Mutating a nanobody against a bacterial DUF4252 protein

The starting design is a 113-residue nanobody that sets all three CDR loops, and some framework, against a bacterial DUF4252 domain-containing protein. Every structure and binding effect here is computed, not measured.

Target: MTKLIHIVFFFLFATLFGYAQNESLDKLIEKFGSKEGFTTVSLKDPAVMLSEMSDVKDQGALKNALAGVDNLKILSFARGKSKNPGEGLLFIKDVRKFEPGAGFSTIMNMNDKESNIKVMVKKQGEKISDFVMTVAGPQEAVIIWMDGTINLKQISTIGKLLNIKGADKIKDLE

Starting nanobody: QVQLQESGGGLVQAGGSLRLSCAASGNISSIFVTGWYRQAPGKEREFVAAIFWNGITNYADSVKGRFTISRDNAKNTVYLQMNSLKPEDTAVYYCASNGKRYWGQGTQVTVSS

The predicted pose of the binder on its target:
């Protein structure tokens, strides 16, 4: 009885951590998102939103790159926007260790002398259902999570058009 | 839900300057891009400028070099600095987030010759 209760309690605790890892970006957004130096995005159907911005330069390319994306979430930190970088330094360490959860495969993990860039994807059948990119530098970090039907050929375009640090290296996945 | 409130419009002489403000409240995390649009009497609404969540900016050719869009994240406010104003800039200026998803009520800018 007591040993079974400990096993069940441990399994429930493990499932809570597993569930948190599957929603791990939402936990980081909750922890850091309102703090100075952080910027968050949580957007549904970004291509639909972009279809109404026809006069913005490069909008067509950005819209096409996001066409299959159902949900876009971003959490970013830049030290230059914060008087107290202590929380940001904790976030940078968390980004370096970030794990999106079960079912993801790492398809790029690059260490530069000052930066780490990871790309992780989750497949549903032959299609990519989730894309996660982490970039962690000495004074900045970003996590980008996209779900839907993800086209890797378009991801480098997103990075270039939005000037995401390290995004030029995504082209090497081709 | 996002609420947007413009301010800073008014009457100004040609060659003058104005700064418009767009204060955002509500679900701020849903904002990917904020832009300024304008509509002159008898004309269709046109794009003026946009700023993305990461600070990347875009401008209509007609205002490039004269207008500057910026953002203060601490105040959740986007600004449009309008310099070297011309009578052709006379319009109601609207702040909008995520294309057409969220709109402010508009602020009148009148540039007299």
């Amino acid at each position: 009885m007591t040993k079974l209760i400990h096993i069940v309690f441990f399994f429930l605790f493990a499932t809570l951590f597993g569930y948190a890892q599957n929603e791990s970006l939402d936990k980081l957004i909750e922890k850091f998102g309102s703090k100075e130096g952080f910027t968050t995005v949580s957007l549904k159907d970004p291509a639909v939103m972009l279809s109404e911005m026809s006069d913005v330069k490069d909008q067509g390319a950005l819209k096409n790159a996001l066409a299959g994306v159902d949900n876009l979430k971003i959490l970013s930190f830049a030290r230059g926007k914060s008087k107290n970088p202590g929380e940001g330094l904790l976030f940078i360490k968390d980004v370096r260790k970030f794990e999106p959860g079960a079912g993801f495969s790492t398809i790029m993990n690059m260490n530069d002398k000052e930066s780490n860039i990871k790309v992780m994807v989750k497949k549903q059948g032959e299609k990519i259902s989730d894309f996660v990119m982490t970039v962690a530098g000495p004074q900045e970090a970003v996590i980008i999570w996209m779900d839907g039907t993800i086209n890797l050929k378009q991801i480098s375009t997103i990075g270039k058009l939005l000037n995401i640090k390290g995004a030029d290296k995504i082209k090497d996945l081709e | 839900q996002v609420q947007l409130q413009e301010s800073g419009g008014g009457l100004v002489q040609a060659g003058g300057s104005l700064r418009l403000s767009c204060a955002a409240s509500g679900n701020i995390s849903s904002i990917f891009v904020t832009g300024w649009y304008r509509q002159a009497p008898g004309k269709e609404r046109e794009f003026v400028a946009a700023i993305f969540w990461n600070g990347i900016t875009n401008y209509a050719d007609s205002v490039k070099g004269r207008f500057t869009i910026s953002r203060d994240n601490a105040k959740n406010t986007v600004y449009l600095q309008m310099n070297s104003l011309k009578p052709e800039d006379t319009a109601v200026y609207y702040c909008a987030s995520n294309g057409k998803r969220y709109w402010g009520q508009g602020t009148q800018v009148t540039v007299s010759s």

Numbering runs sequentially along each chain, not by an antibody scheme. In CDR1, binder S29 makes a backbone hydrogen bond with target strand residue S42, and binder F32 lies against target V41, L43, M49, L72 and L162. CDR2 gathers around target helix residue L162, with binder W53 reaching strand residues T39, V41 and I74. CDR3 meets target K44, M49 and E52. Each round mutates the nanobody and is compared with the working design, the best so far.

Q: Round 1 is F52→Y/N58→W in CDR2. F52 touches target L62 and L162, and N58 touches target V56. Would this variant lose grip?

A: No, its predicted grip tightens greatly, and it becomes the working design. Y52 sits on target M53 and L162, and W58 on target K57. Binder F32 and V33 leave target M49, F32 gains target L50, and binder W53 trades target T39 for S76 and V142. Better seating of these hydrophobic side chains may explain the gain, though neither mutation can be credited alone.

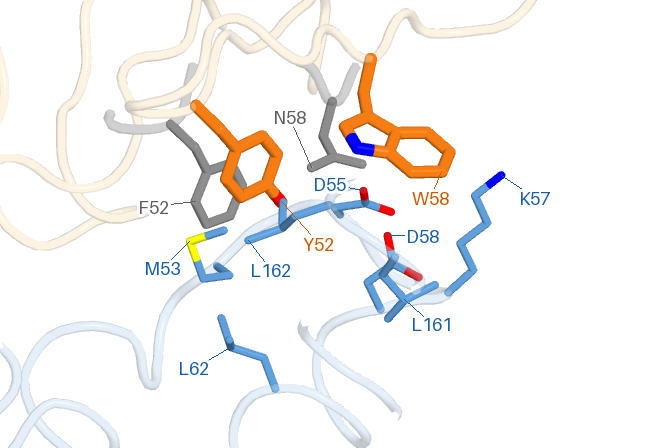
F52→Y/N58→W near target M53, K57 and L162, with old side chains gray, new ones orange and target residues blue. The close-ups each come from a single predicted structure, whose polar contacts are dashed; some don't hold up in repeat predictions, and the text doesn't count them.

Q: Round 2 is S30→T/F32→Y in CDR1. S30 grazes target S42 and L43, while F32 nestles among target L43, L50, L72 and L162. Is binding predicted to drop?

A: Yes, steeply, and no reliable pose emerges. Tyrosine may be burying a hydroxyl among leucines that cannot hydrogen-bond to it, but T30 could also contribute.

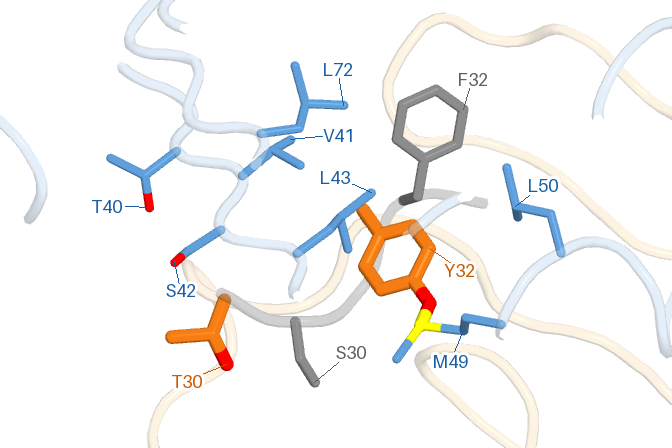
S30→T/F32→Y near target S42, L43, L50 and L72.

Q: Round 3 is S29→M/Y52→F. S29 pairs backbones with target S42, and Y52 touches target M53 and L162. Would dropping this variant mean missing a better binder?

A: No, predicted binding declines. The pose shifts, with M29 touching target G33 and T40 and hydrogen-bonding to T40, and F52 regaining target L62. Binder F32 loses target L50, and binder W53 loses target S76 and V142. Those contacts arrived with Y52, hinting that tyrosine helps set the pose, although M29 may be what moves it.

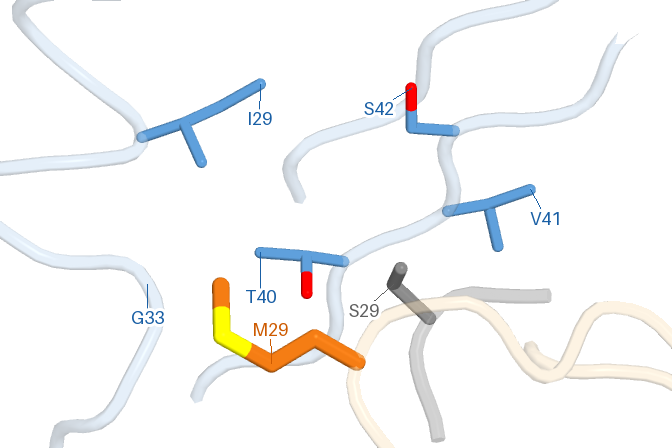
S29→M near target G33, T40 and S42.

Q: Round 4 is S29→V/F32→L, changing the residue paired with target S42 and the ring among the target's leucines. Better binder, worse or equivalent?

A: Much worse, by prediction. V29 keeps the backbone bond, but L32 reaches only target V41 and L50, giving up L43, L72 and L162. Leucine is hydrophobic too, yet probably cannot span the space that the flat ring fills.

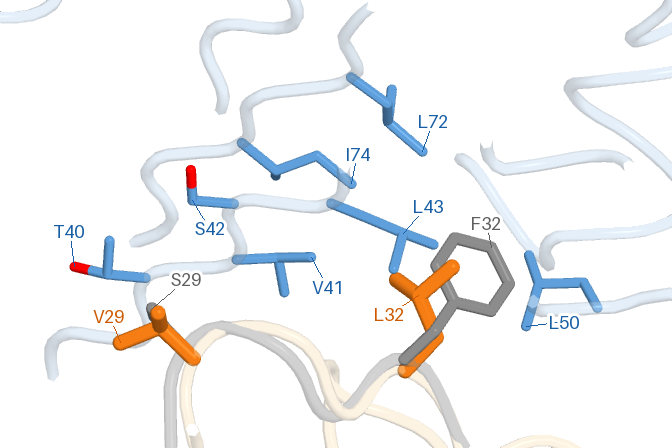
S29→V/F32→L near target V41, S42, L43 and L50.

Q: Round 5 is F32→Y/G99→L. F32 sits in the target's leucine cluster, and G99 in CDR3 brushes target E52 and M53. Does binding improve on the working design?

A: No, it is predicted to fall sharply, with no dependable placement. Both Y32 variants have fared this way, casting suspicion on the hydroxyl, though replacing glycine could also strain CDR3.

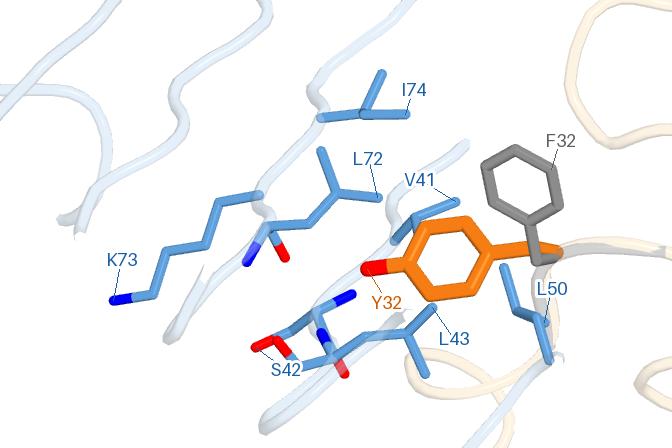
F32→Y, overlaid on the earlier design's pose, near target L43, L50 and L72.

Q: Round 6 is V33→L/N54→S. V33 in CDR1 rests on target M53, and N54 in CDR2 hydrogen-bonds to the backbone of target L162. Would the grip loosen?

A: Yes, the predicted grip loosens greatly and the pose is uncertain. Leucine might crowd target M53, or serine might be too short to make the hydrogen bond.

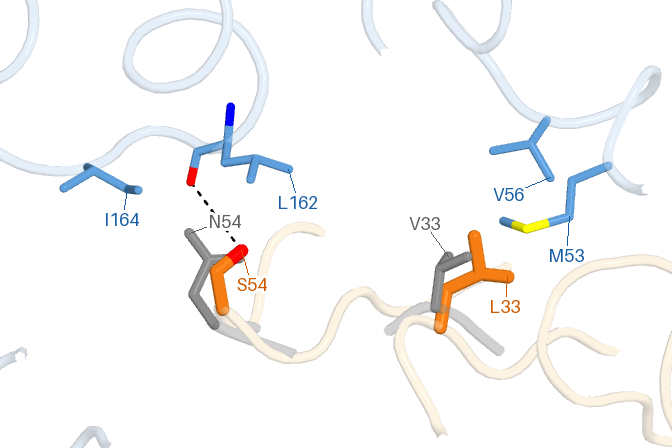
V33→L/N54→S near target M53 and L162.

Q: Round 7 is F32→G/K100→H. F32 contacts the target's leucines, while K100 in CDR3 lies against target E52 and pairs backbones with it. Should we expect binding to drop?

A: Yes, a large drop is predicted, without a credible pose. Glycine presumably leaves the hydrophobic space empty, and histidine gives up a dependable positive charge beside an acidic residue.

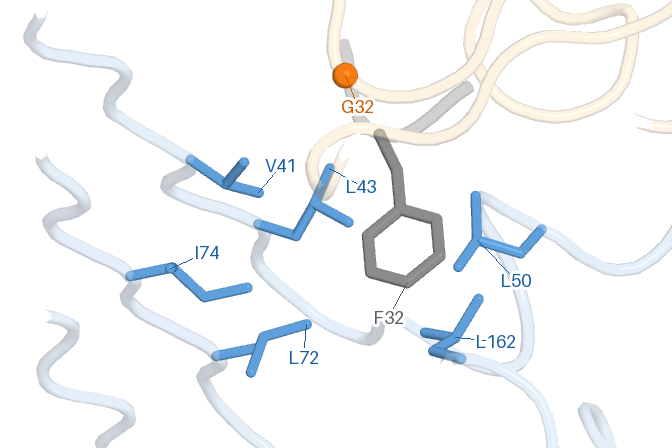
F32→G, overlaid on the earlier design's pose, near target L43, L50, L72 and L162.

Q: Round 8 is V33→T/I56→L. V33 touches target M53, and I56 in CDR2 touches target L162 and N163. Would skipping it cost us a better binder?

A: No, predicted binding is far weaker, and the pose is unresolved. Threonine has valine's shape but may bring an unwelcome hydroxyl against the methionine. This round cannot separate that from the effect of L56.

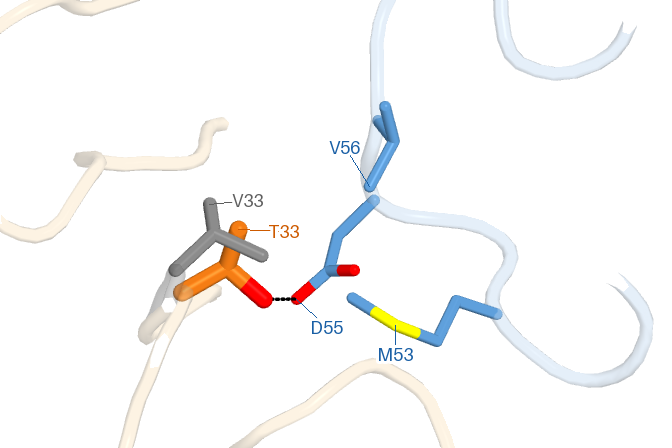
V33→T near target M53, D55 and V56.

Q: Round 9 is I56→L/W58→F. I56 lies on target L162 and N163, and W58 on target K57. Is this better, worse or equivalent?

A: It is predicted to be better, and both mutations join the working design. L56 keeps only target L162, and F58 just skims target L161, so the contacts do not explain the gain. Since L56 is acceptable here, T33 looks the likelier problem in round 8.

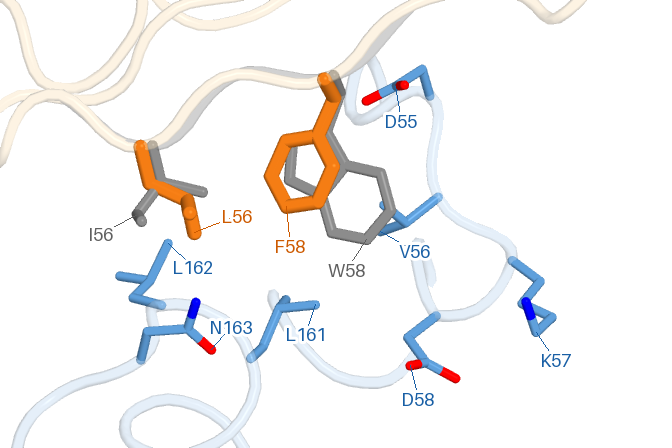
I56→L/W58→F near target K57, L161, L162 and N163.

Q: Round 10 is S29→E/Y52→T. S29 bonds to the backbone of target S42, and Y52 now leans on target L162. Has binding improved?

A: No, the computed binding is much poorer, with no trustworthy pose. Threonine probably cannot cover target L162 as a ring does, and the new negative charge may add a cost.

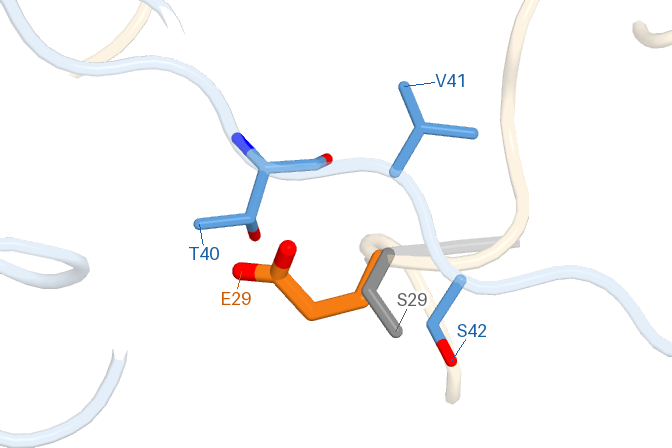
S29→E, overlaid on the earlier design's pose, near target T40, V41 and S42.

Q: Round 11 is F32→L/G99→Y. F32 occupies the target's leucine cluster, and G99 is in faint contact with target M53. Would this variant lose its hold?

A: Yes, its predicted hold is far looser, and it has no settled placement. L32 may underfill the cluster as in round 4, while the share due to Y99 is unknown.

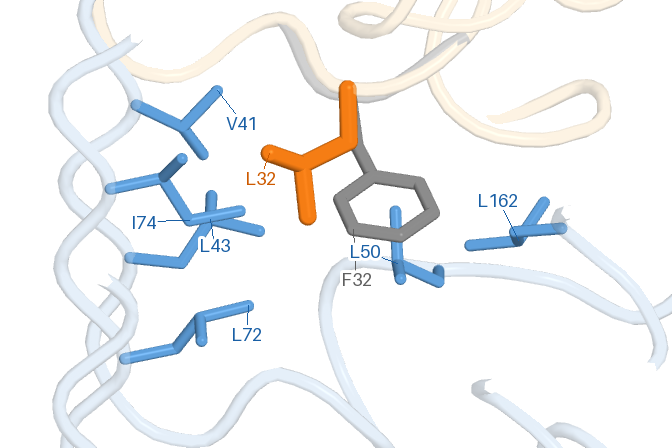
F32→L, overlaid on the earlier design's pose, near target L43, L50, L72 and L162.

Q: Round 12 is S30→I/N98→F. S30 lightly meets target S42 and L43, and N98 in CDR3 rests on target L50. Is a fall in binding predicted?

A: Yes, a large one, and the pose is unreliable. Hydrophobic neighbors do not guarantee room: phenylalanine may crowd target L50. Isoleucine also branches next to the backbone, like T30 in round 2, which might suit CDR1 poorly.

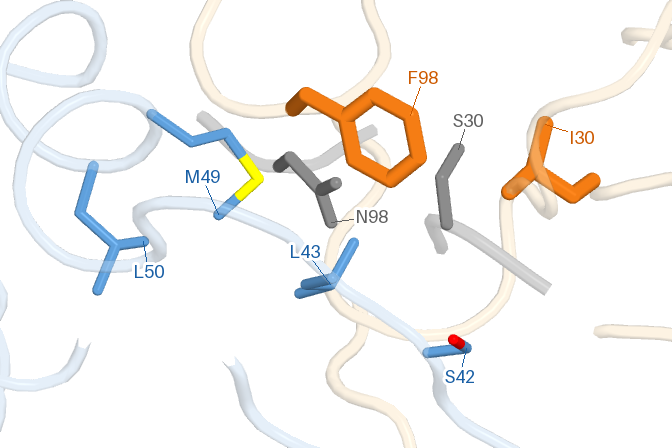
S30→I/N98→F near target L43, M49 and L50.

Q: Round 13 is S29→R/Y52→G, at the positions meeting target S42 and L162 respectively. Would leaving it out mean missing a better binder?

A: No, binding is expected to decline greatly, and no convincing pose appears. Glycine removes the ring altogether, a plausible cause given round 10, although both rounds also change position 29.

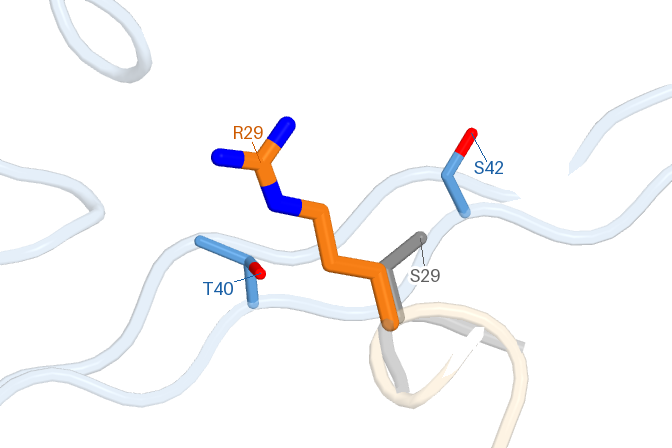
S29→R, overlaid on the earlier design's pose, near target T40 and S42.

Q: Round 14 is G99→Y/Y102→D in CDR3. G99 grazes target M53, and Y102 lies on target M49. How does it rate: better, worse or equivalent?

A: Far worse in the prediction. Y99 reaches target L50, Q59 and L62 and hydrogen-bonds to Q59, but D102 makes no lasting contact, and binder V33 loses target M53. The new contacts apparently cannot make up for those lost at the methionines.

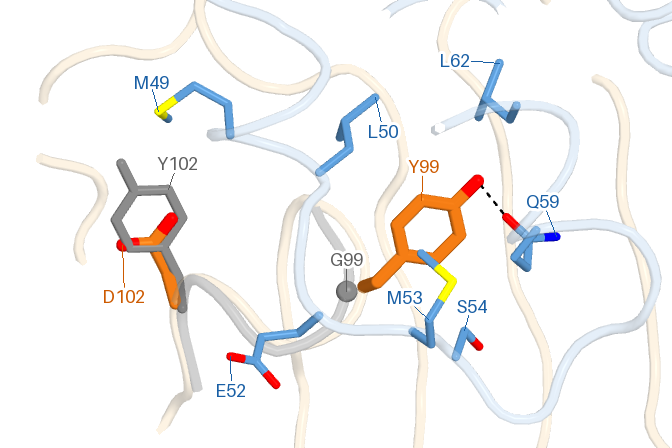
G99→Y/Y102→D near target M49, L50, M53 and Q59.

Q: Round 15 is S30→Q/R101→Y. S30 brushes target S42 and L43, while R101 in CDR3 touches target M49 and hydrogen-bonds to the backbone of target V48. Does binding improve?

A: Yes, predicted binding improves, and both mutations enter the working design. Q30 reaches target L43 and M49, and Y101 lies on target V48 and M49. Covering this nonpolar helix surface probably outweighs the lost hydrogen bond, though the credit cannot be divided.

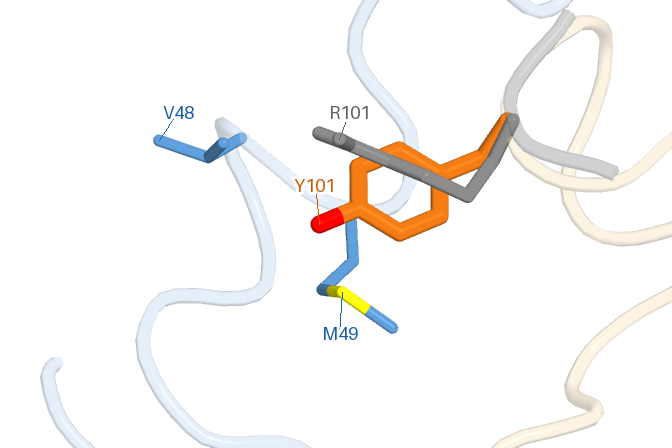
R101→Y near target V48 and M49.

Q: Round 16 is A50→E/Y52→V in CDR2. A50 sits against target D55, and Y52 now hydrogen-bonds to D55 while touching target M53 and L162. Would the grip weaken?

A: Yes, severely according to the prediction, which offers no firm pose. Glutamate would likely repel target D55, and valine supplies neither ring nor hydroxyl.

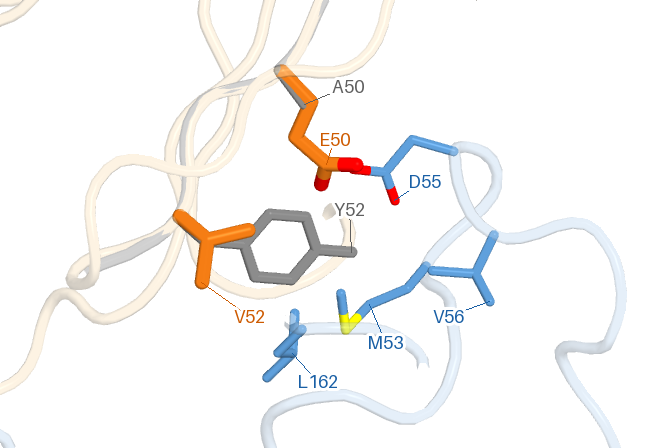
A50→E/Y52→V, overlaid on the earlier design's pose, near target M53, D55 and L162.

Q: Round 17 is S29→R/F32→L. S29 pairs with target S42, and F32 contacts target L43, L50, L72 and L162. Is binding predicted to go down?

A: Yes, by a lot. R29 keeps the backbone pairing, touches target T40 and hydrogen-bonds to target S34. L32 again reaches only target V41 and L50, and binder Q30 loses target M49. Poor filling of the leucine cluster is the likely cost.

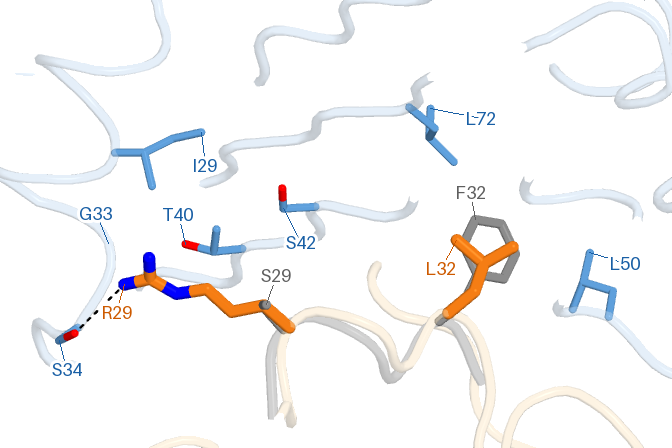
S29→R/F32→L near target S34, T40, L50 and L72.

Q: Round 18 is S29→R/L56→V. S29 bonds to target S42, and L56 rests on target L162. Would passing it over mean missing a better binder?

A: No, predicted binding is about the same, so the working design stands. R29 makes the same contacts as in round 17, and V56 still touches target L162. Arginine thus seems tolerated, pointing to G52 and L32 as the main liabilities in rounds 13 and 17.

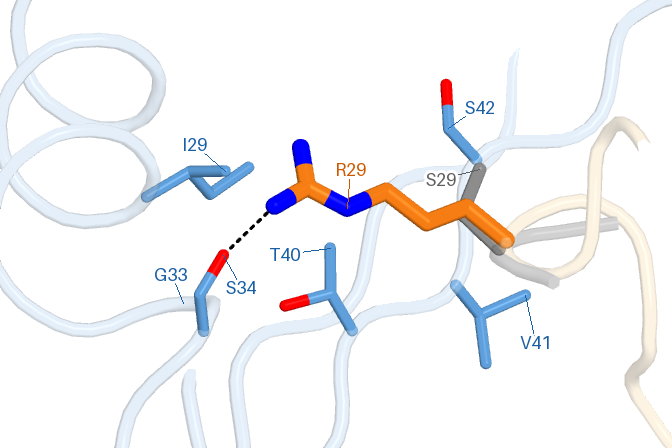
S29→R near target S34, T40 and S42.

The best design overall comes from round 15 and carries S30→Q/F52→Y/I56→L/N58→F/R101→Y. It is predicted to bind far better than the start, with a confidently modelled interface.

Final nanobody: QVQLQESGGGLVQAGGSLRLSCAASGNISQIFVTGWYRQAPGKEREFVAAIYWNGLTFYADSVKGRFTISRDNAKNTVYLQMNSLKPEDTAVYYCASNGKYYWGQGTQVTVSS

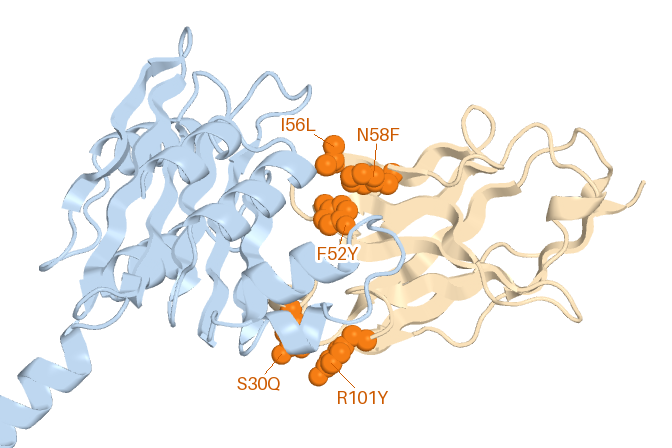
The whole final complex, with the target pale blue, the binder pale orange and side chains that differ from the start as orange spheres.

The predictions favor well-fitted aromatic rings on this target's hydrophobic surface. Binder position 32 prefers phenylalanine among target L43, L50, L72 and L162, as every variant with tyrosine, leucine or glycine there fared far worse. Position 52 favors tyrosine, which covers target M53 and L162 and hydrogen-bonds to target D55. Binder W53, never mutated, covers target V41, I74, S76, V142 and I144, while binder Q30, Y101 and Y102 surround target M49.

Around these, the predictions support valine at binder position 33, an aliphatic side chain at 56, and keeping the hydrogen bonds from binder S29, N54 and K100 to the backbones of target S42, L162 and E52. Because mutations came in pairs, each preference is an inference. The changes to avoid appear to be shrinking the rings at binder 32 and 52, adding a hydroxyl at 32 or 33, adding bulk at 98 or 99, and placing acidic side chains against target D55 or M49.